A lone tryptophan sits at one edge of a binding site built from helices and their neighbouring loops. The site belongs to our target, a bacterial HTH tetR-type domain-containing protein, and its partner is a 63-residue minibinder. Every structure and binding verdict here comes from computation, not experiment.

Target sequence: MAMKEEKREIILQNARGLFARYGLKKTSVDDIAAAAKIGKATIYYYFKGKHEIFKTVVERELKILKDAVSEAICREDSPQRKLRAFVLTRISHMQKLVNLHRVTKDIVTEMLPDLEKIRESHFKEEIDIVKGILTEGVKEGTFEAKRIELTALAVVSALKGLEYPWVLDGKPLDIGKSVDALSQILFKGIEAR

Starting binder: HMTKEDKVLEKIKEKYGDYLYSIGVPLLIALMANNGGSASEEKLKDFLEDFEEFADIIVKSLQ

Here is the predicted structure of the unmutated complex.
């Protein structure tokens, strides 16, 4: 089992890099085999083809983000710190979402319909996380947010919109300044006194 | 006729383009929702100043 898991990991790590660089359509099983230095037959032992490999890569990127968000929020003891931790984690992990972000409508509707369900479920989960943080802040008197669900949707939508061009271009982002500036907008919109 | 909120969004689109406009729209909607559907001129001015600071950081990072 350890050796089986090791080869599976090598396949997924190399595929993740190739999919991030070239996309699903321009990446073949032969490309993955060459990059991983593993025989094509060995890849087919673990996976049915490149579509299953791509779905697995996307699911793993999502798990990395989910775990990082959960851990970052758990470390904080106030709604303000939790909201800042959520924003920081999302911005700092944007490069880790490269393959999830590459999921296009055509790929979802034609090749991988399960990915649309996964993506929608994750978006809803993030809205629920932010709603929980906002609800706690309103209860404590820290936040004054009259429309908690709409505010949560706005936060998650803004972060999703932010990911797109610099993740794909690989350009550096000043994470600290970006988090500070975005947090300022968010807190002024919801902060009580 | 354009609302005062629409004017803010048009300023963002004109100065920063479609990408940063798409980020500004949900943030302004949240401000409006938390102010009864419309924000005061003062709050819109503060929002625009804060958003421009954020947008300038992003533009610099994309260069």
């Amino acid at each position: 089992m350890a050796m089986k898991e090791e080869k599976r990991e090598i396949i997924l790590q190399n595929a993740r890099g190739l999919f991030a660089r070239y996309g699903l359509k321009k990446t073949s099983v032969d490309d993955i085999a060459a990059a991983a230095k593993i025989g094509k037959a060995t890849i087919y032992y673990y996976f049915k083809g490149k579509h299953e490999i791509f779905k697995t890569v996307v699911e793993r990127e999502l798990k990395i983000l989910k775990d990082a968000v959960s851990e970052a929020i758990c470390r904080e003891d106030s709604p303000q710190r939790k909201l800042r931790a959520f924003v920081l984690t999302r911005i700092s992990h944007m490069q880790k979402l490269v393959n999830l972000h590459r999921v296009t409508k055509d790929i979802v509707t034609e090749m991988l319909p399960d990915l649309e369900k996964i993506r929608e479920s994750h978006f809803k989960e993030e809205i629920d996380i932010v709603k929980g943080i906002l609800t706690e802040g309103v209860k404590e008197g820290t936040f004054e947010a009259k429309r908690i669900e709409l505010t949560a949707l706005a936060v998650v939508s803004a972060l999703k919109g932010l990911e797109y061009p610099w993740v794909l271009d690989g350009k550096p982002l000043d994470i600290g300044k970006s988090v500070d500036a975005l947090s300022q907008i968010l807190f002024k919109g919801i902060e009580a006194r | 006729h354009m609302t005062k909120e629409d004017k803010v969004l048009e300023k963002i689109k004109e100065k920063y383009g479609d990408y940063l406009y798409s980020i500004g729209v949900p943030l302004l909607i949240a401000l409006m929702a938390n102010n009864g559907g419309s924000a005061s001129e003062e709050k819109l001015k503060d929002f625009l100043e804060d958003f421009e600071e954020f947008a300038d950081i992003i533009v610099k990072s994309l260069q």

The binder faces the target with its second and third helices. All mutations are in the binder, and any residue numbered above 63 belongs to the target. Each trial is compared with the working design, the best one so far.

## Trial 1: Both interface helices

Problem: Do p.Tyr19Glu, p.Ile23Thr and p.Phe54Tyr impair predicted binding?

Solution: Yes, predicted binding is severely impaired. All three original side chains touch target Leu162, and the variant cannot be placed reliably. Adding polarity around that leucine is a plausible cause, though no single mutation can be blamed.

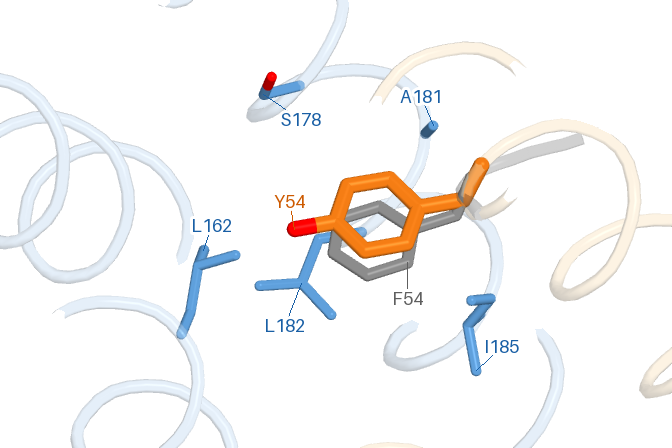
p.Phe54Tyr laid onto the earlier pose near Leu162 and Ile185, with the old side chain gray, the new one orange and target residues blue. Dashes in these pictures mark polar contacts in a single prediction; the text follows the consensus of the predictions, so the two can differ.

## Trial 2: One methylene less

Problem: How does p.Ile23Val rate for predicted binding?

Solution: Beneficial, most likely. In the second helix, valine keeps isoleucine's contacts with Gly161 and Leu162 but gives up Ala158, while binder Phe54 gains Ser178. The shorter side chain may let the helices settle together more comfortably. Val23 joins the working design.

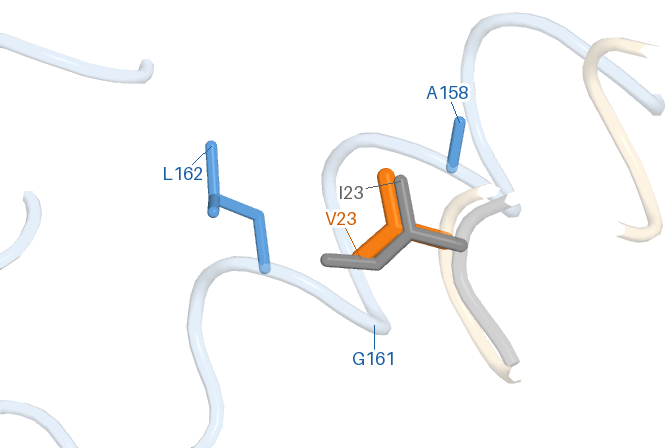
p.Ile23Val beside target Ala158, Gly161 and Leu162.

## Trial 3: An amide and a ring

Problem: Would p.Asn34Asp, p.Glu53Gln and p.Phe54Leu hurt the binder's modelled grip?

Solution: Yes, it is predicted to weaken greatly. No dependable pose emerges. Asn34 normally hydrogen-bonds to Thr151 and the backbone of Lys146 and Arg147, and aspartate lacks its donor group. Leucine may also underfill Phe54's space, whereas Glu53 only grazes Gln184.

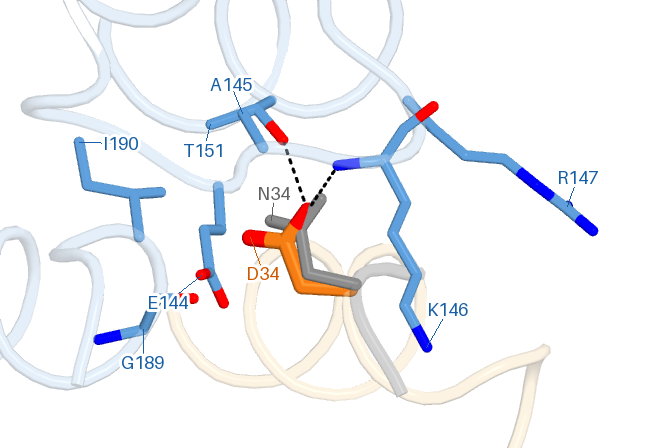
p.Asn34Asp near target Lys146, Arg147 and Thr151.

## Trial 4: Surface charges

Problem: Would p.Gly24Ala, p.Asp46Glu and p.Glu49Lys change predicted binding?

Solution: No, there is essentially no predicted difference. The longer Glu46, on the third helix, forms a new salt bridge with Lys188, while positions 24 and 49 stay clear of the target. An exposed ion pair may add little because water competes for both charges. None is kept.

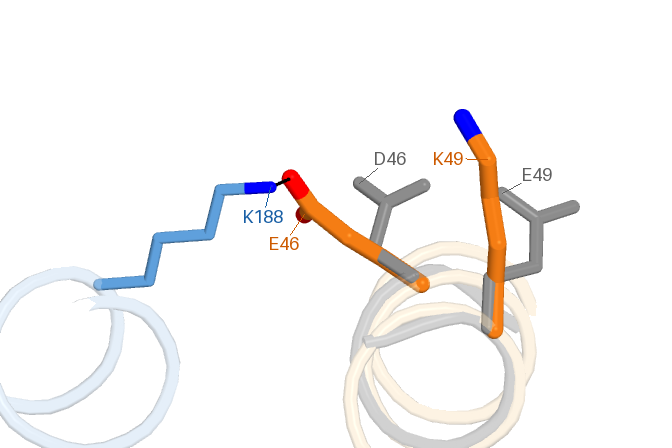
p.Asp46Glu and p.Glu49Lys, shown with target Lys188.

## Trial 5: Two hydroxyls

Problem: Is the p.Phe51Tyr and p.Phe54Tyr variant expected to bind worse?

Solution: Yes, far worse in the prediction. These third-helix rings keep their partners: Ile185 for position 51, and Leu162, Ser178, Ala181, Leu182 and Ile185 for position 54. However, binder Tyr19 and Ile58 lose their nonpolar contact with Leu162. The hydroxyls may be costly to bury in this greasy patch.

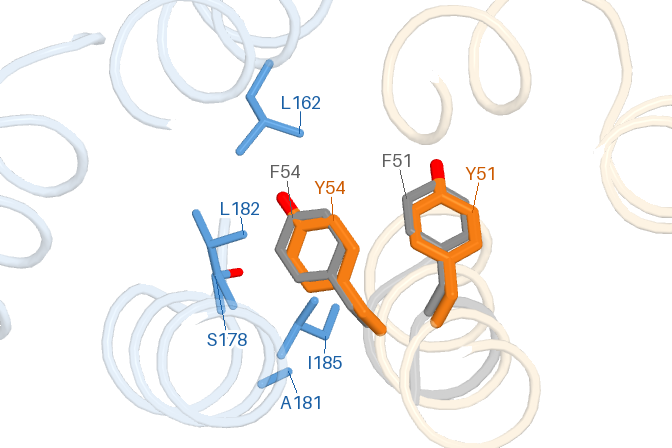
p.Phe54Tyr and p.Phe51Tyr near target Leu162, Leu182 and Ile185.

## Trial 6: Paired aspartates

Problem: Do p.Ala33Asp, p.Asn34Asp and p.Phe47Tyr make a stronger predicted binder?

Solution: No, a much weaker one is predicted. Originally Ala33 rests against Arg147 and Leu150, Asn34 bonds to the adjacent loop, and Phe47 meets Ile185. The variant's position is too uncertain to read contacts from, but nearby Arg147 does not appear to guarantee a welcome for acids.

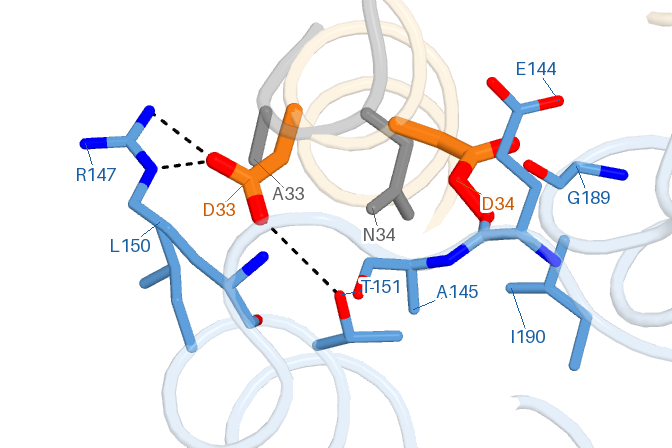
p.Asn34Asp and p.Ala33Asp near target Arg147, Leu150 and Thr151.

## Trial 7: Larger side chains

Problem: Do p.Gly24Ala, p.Ala30Leu and p.Leu62Met impair modelled binding?

Solution: No, they improve it in the model. Ala30 only brushes Thr151 and Ala154, whereas Leu30 nestles against both and reaches Gly189 and Ile190. Ala24 makes no lasting target contact, and position 62 loses its backbone hydrogen bond to Lys171. Filling space at 30 is the likeliest explanation, though it is not tested alone. All three enter the working design.

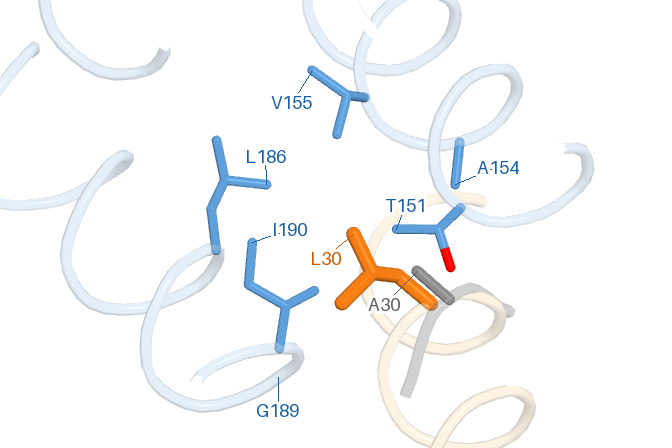
p.Ala30Leu among target Thr151, Ala154, Gly189 and Ile190.

## Trial 8: The third helix's far end

Problem: How do p.Ile57Thr and p.Ser61Asp rate for predicted binding?

Solution: Very harmful, most likely. Thr57 still touches Lys177 but trades isoleucine's packing against Ser178 for a hydrogen bond. Asp61 stays beside Leu173 and bonds to the Asp174 backbone, replacing serine's backbone link to Lys171. The new bonds may not repay the lost nonpolar surface and the cost of placing an acid near Asp174.

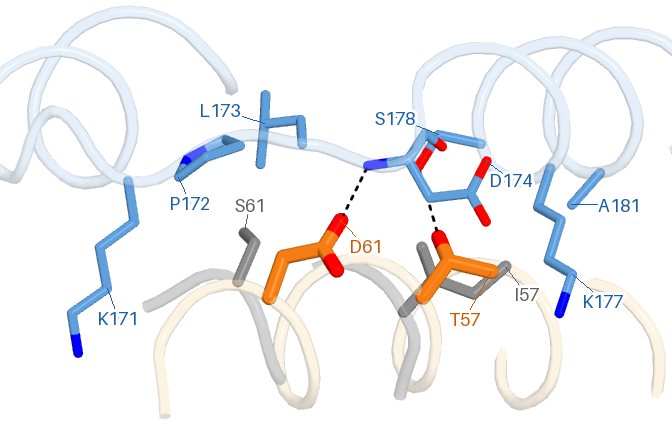
p.Ser61Asp and p.Ile57Thr near target Lys171, Leu173, Asp174 and Ser178.

## Trial 9: The first helix

Problem: Would p.Glu14Asp hurt the modelled grip?

Solution: No, predicted binding holds steady. Neither acid has a persistent target contact, and the charge is unchanged. The working design keeps Glu14.

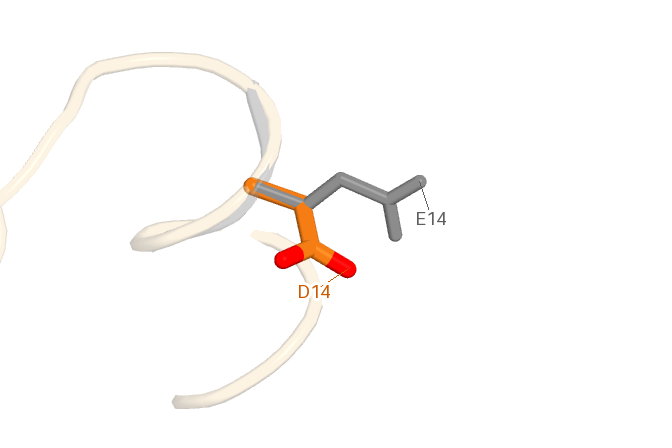
p.Glu14Asp, with no target residue close enough to draw.

## Trial 10: Removing rings

Problem: Would p.Tyr19Gln, p.Leu31Met and p.Phe54Ala change predicted binding?

Solution: Yes, the variant is predicted to bind much more weakly. Tyr19 touches Leu162 and hydrogen-bonds to its backbone, but Gln19 lies against Pro165 and Trp166 instead. Ala54 retains only Ala181, and Met31 loses a faint contact with Gly189. Stripping both rings from Leu162 probably leaves the hydrophobic centre poorly covered.

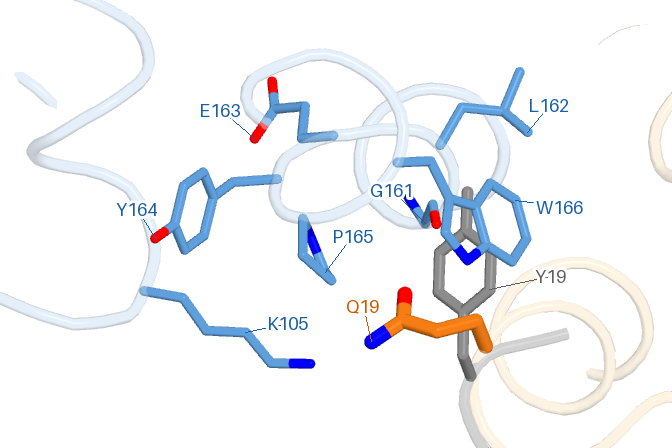
p.Tyr19Gln near target Leu162, Pro165 and Trp166.

## Trial 11: An aromatic at 30

Problem: Is the variant with p.Leu30Phe, p.Glu49Lys and p.Met62Leu expected to bind worse?

Solution: No, about equally in the model. Phe30 exchanges Ala154 for Val155 and Leu186, Leu62 finds Val167 and Leu168, and Lys49 stays off the interface. Binder Asn34 and Ser61 lose hydrogen bonds to the backbone of Gly189 and Lys171, respectively, so gains and losses may cancel. The working design stands.

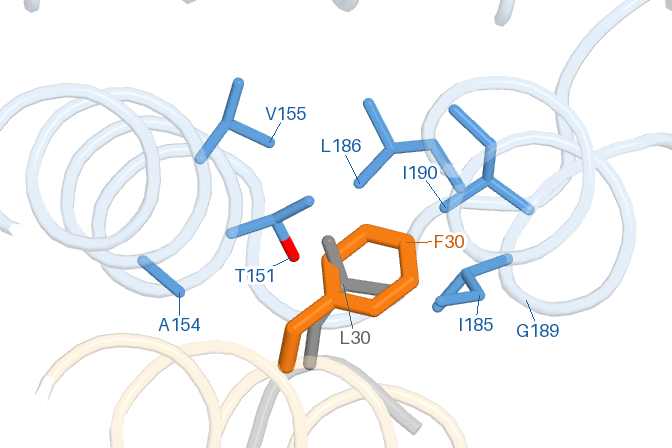
p.Leu30Phe near target Thr151, Val155, Leu186 and Ile190.

## Trial 12: The second helix's far end

Problem: Do p.Leu30Val, p.Ala33Leu and p.Asn34Asp make a stronger predicted binder?

Solution: No, the predicted binder is weaker. Val30 falls short of Thr151 and Ile190, although Leu33 picks up Thr151. Asp34 keeps the hydrogen bond to the Lys146 backbone but loses those to Thr151 and Gly189. Thinner packing and fewer polar anchors could both contribute.

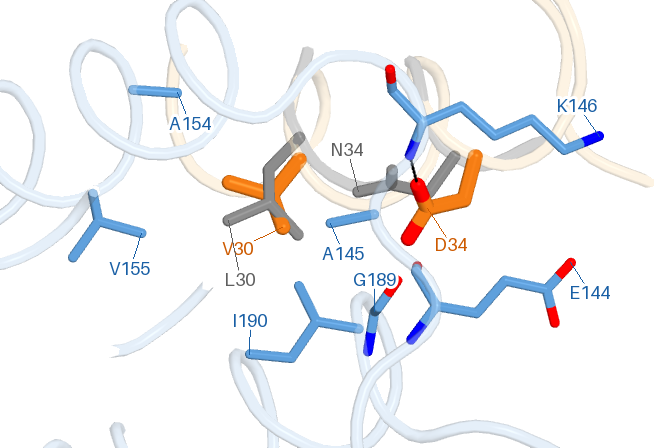
p.Leu30Val and p.Asn34Asp near target Lys146, Ala154, Gly189 and Ile190.

## Trial 13: Bulk along the second helix

Problem: Do p.Val23Ile and p.Leu30Phe impair predicted binding?

Solution: Yes, and the predicted loss is large. Ile23 touches Gly161 and Leu162 but not Ala158, which valine reaches in the current working design. Phe30 sits as in trial 11, the same backbone bonds disappear, and binder Ile57 loses Ser178. Since Phe30 is tolerated there and valine wins in trial 2, suspicion falls on Ile23 or the combined bulk.

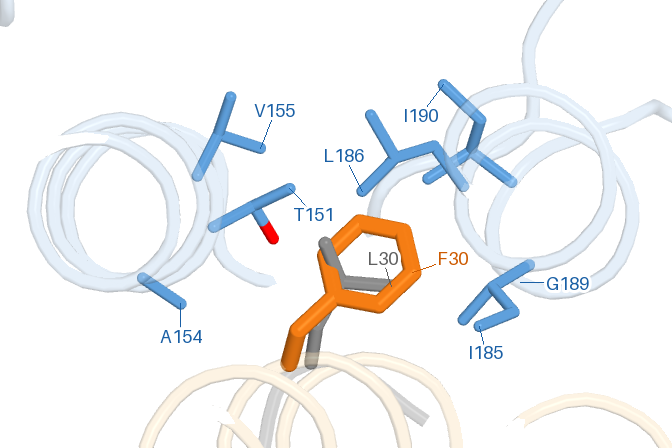
p.Leu30Phe beside target Val155, Leu186, Gly189 and Ile190.

## Trial 14: Helix and loop

Problem: How do p.Leu28Met and p.Ala39Val rate for predicted binding?

Solution: Beneficial, most likely. Neither position 28, in the second helix, nor 39, in the following loop, holds a target contact before or after. Binder Asn34 even loses its bond to Gly189, so the contacts do not explain the gain. Both mutations are carried forward.

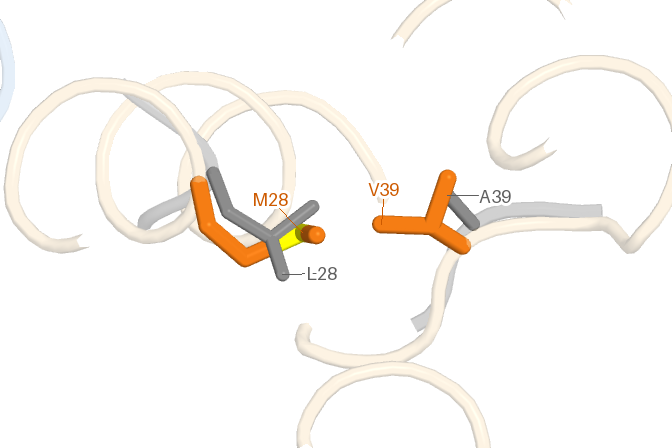
p.Leu28Met and p.Ala39Val, with no target residue near enough to show.

## Trial 15: Around the rim

Problem: Would p.Ala33Asn, p.Asp46Glu and p.Ile57Val hurt the modelled grip?

Solution: Yes, it is predicted to weaken sharply. Asn33 keeps Leu150 but loses Arg147, and neighbouring Asn34 lets go of Ala145 and Thr151 while regaining Gly189. Val57 retains isoleucine's partners. Here Asp46 has a salt bridge to Lys188 and Glu46 does not, the reverse of trial 4, so that pairing seems to depend on context.

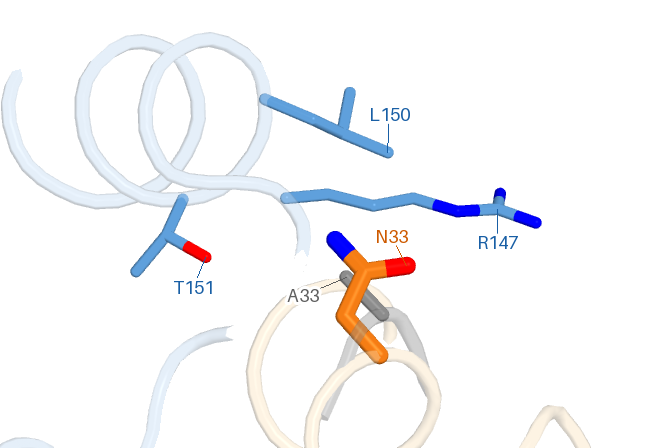
p.Ala33Asn near target Arg147, Leu150 and Thr151.

## Trial 16: Moving a charge

Problem: Would p.Leu30Val, p.Asp50Ala and p.Gln63Asp change predicted binding?

Solution: Yes, the model has it binding far more weakly. Ala50 cannot make aspartate's salt bridge with Lys188 or hydrogen bond with Gln184, and terminal Asp63 loses the backbone bond to Lys171. The whole binder shifts, bringing Val30 against Leu186 and Phe187 and away from Ile190. The lost anchors may be what holds the helices in register.

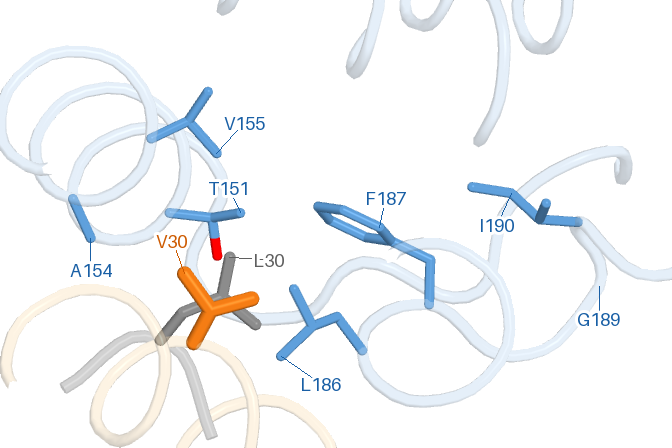
p.Leu30Val near target Thr151, Leu186, Phe187 and Ile190.

## Trial 17: Big rings

Problem: Is the variant with p.Leu30Trp, p.Ala33Tyr and p.Ser61Leu expected to bind worse?

Solution: Yes, the prediction is far worse. No trustworthy arrangement is found. Leu30 already reaches Ile190, Ala33 sits against Arg147 and Leu150, and Ser61 lies by Leu173, so crowding is a reasonable guess.

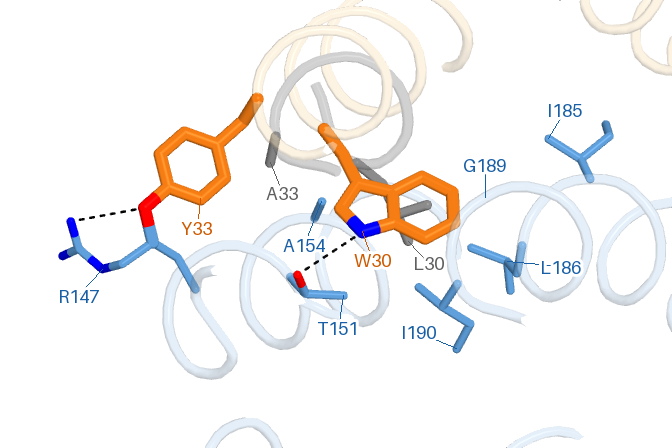
p.Leu30Trp and p.Ala33Tyr near target Arg147, Thr151 and Ile190.

## Trial 18: Hydrogen-bonding side chains

Problem: Do p.Tyr19Leu, p.Asn34Met and p.Asp50Asn make a stronger predicted binder?

Solution: No, it is predicted to be far weaker. The model cannot settle on a placement. Leucine and methionine side chains cannot reproduce the hydrogen bonds of Tyr19 to Leu162 and Asn34 to Thr151, and Asn50 lacks the charge to pair with Lys188. Their separate costs are unknown.

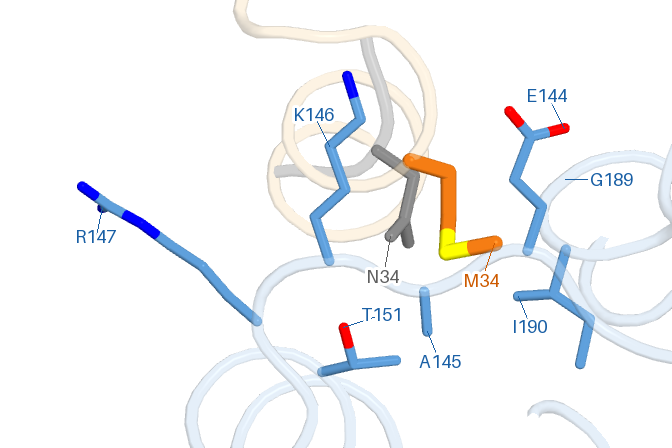
p.Asn34Met near target Ala145, Lys146 and Thr151.

## What the predictions favor

The best design comes from trial 14 and carries p.Ile23Val, p.Gly24Ala, p.Leu28Met, p.Ala30Leu, p.Ala39Val and p.Leu62Met. Its interface is modelled with confidence, and it is predicted to bind far better than the start.

Final binder: HMTKEDKVLEKIKEKYGDYLYSVAVPLMILLMANNGGSVSEEKLKDFLEDFEEFADIIVKSMQ

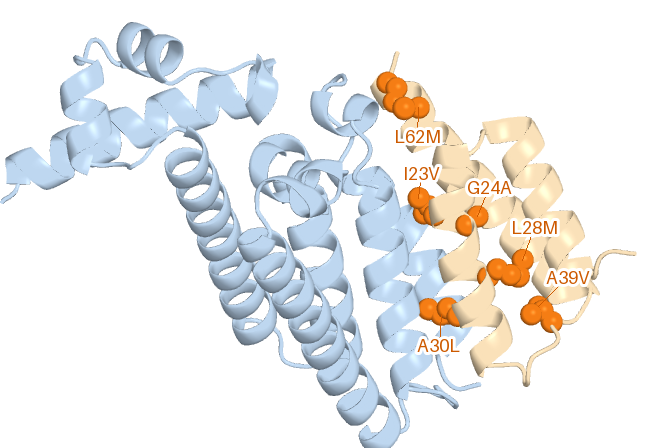
The final complex, with the target pale blue, the binder pale orange and side chains that differ from the start as orange spheres.

The predictions favor a snug hydrophobic centre. Binder Tyr19, Val23 and Phe54 surround target Leu162, while Leu27, Phe47 and Phe51 cover Ile185. Position 23 prefers valine to isoleucine, and position 30 suits leucine reaching toward Ile190, with phenylalanine tolerated in one setting. Small Ala33 and nonpolar Ile57 serve at the edges.

Around that centre, the models favor specific polar partners: Tyr19 for the Leu162 backbone, the Asn34 amide for Lys146 and Thr151, acidic Asp50 for Gln184 and Lys188, and Ser61 beside the Lys171 loop.

On this evidence, mostly from combined mutations, avoid hydroxyls on the rings at 51 and 54, smaller residues at 54, valine or tryptophan at 30, acids at 33, 34 and 61, and removal of the charge at 50.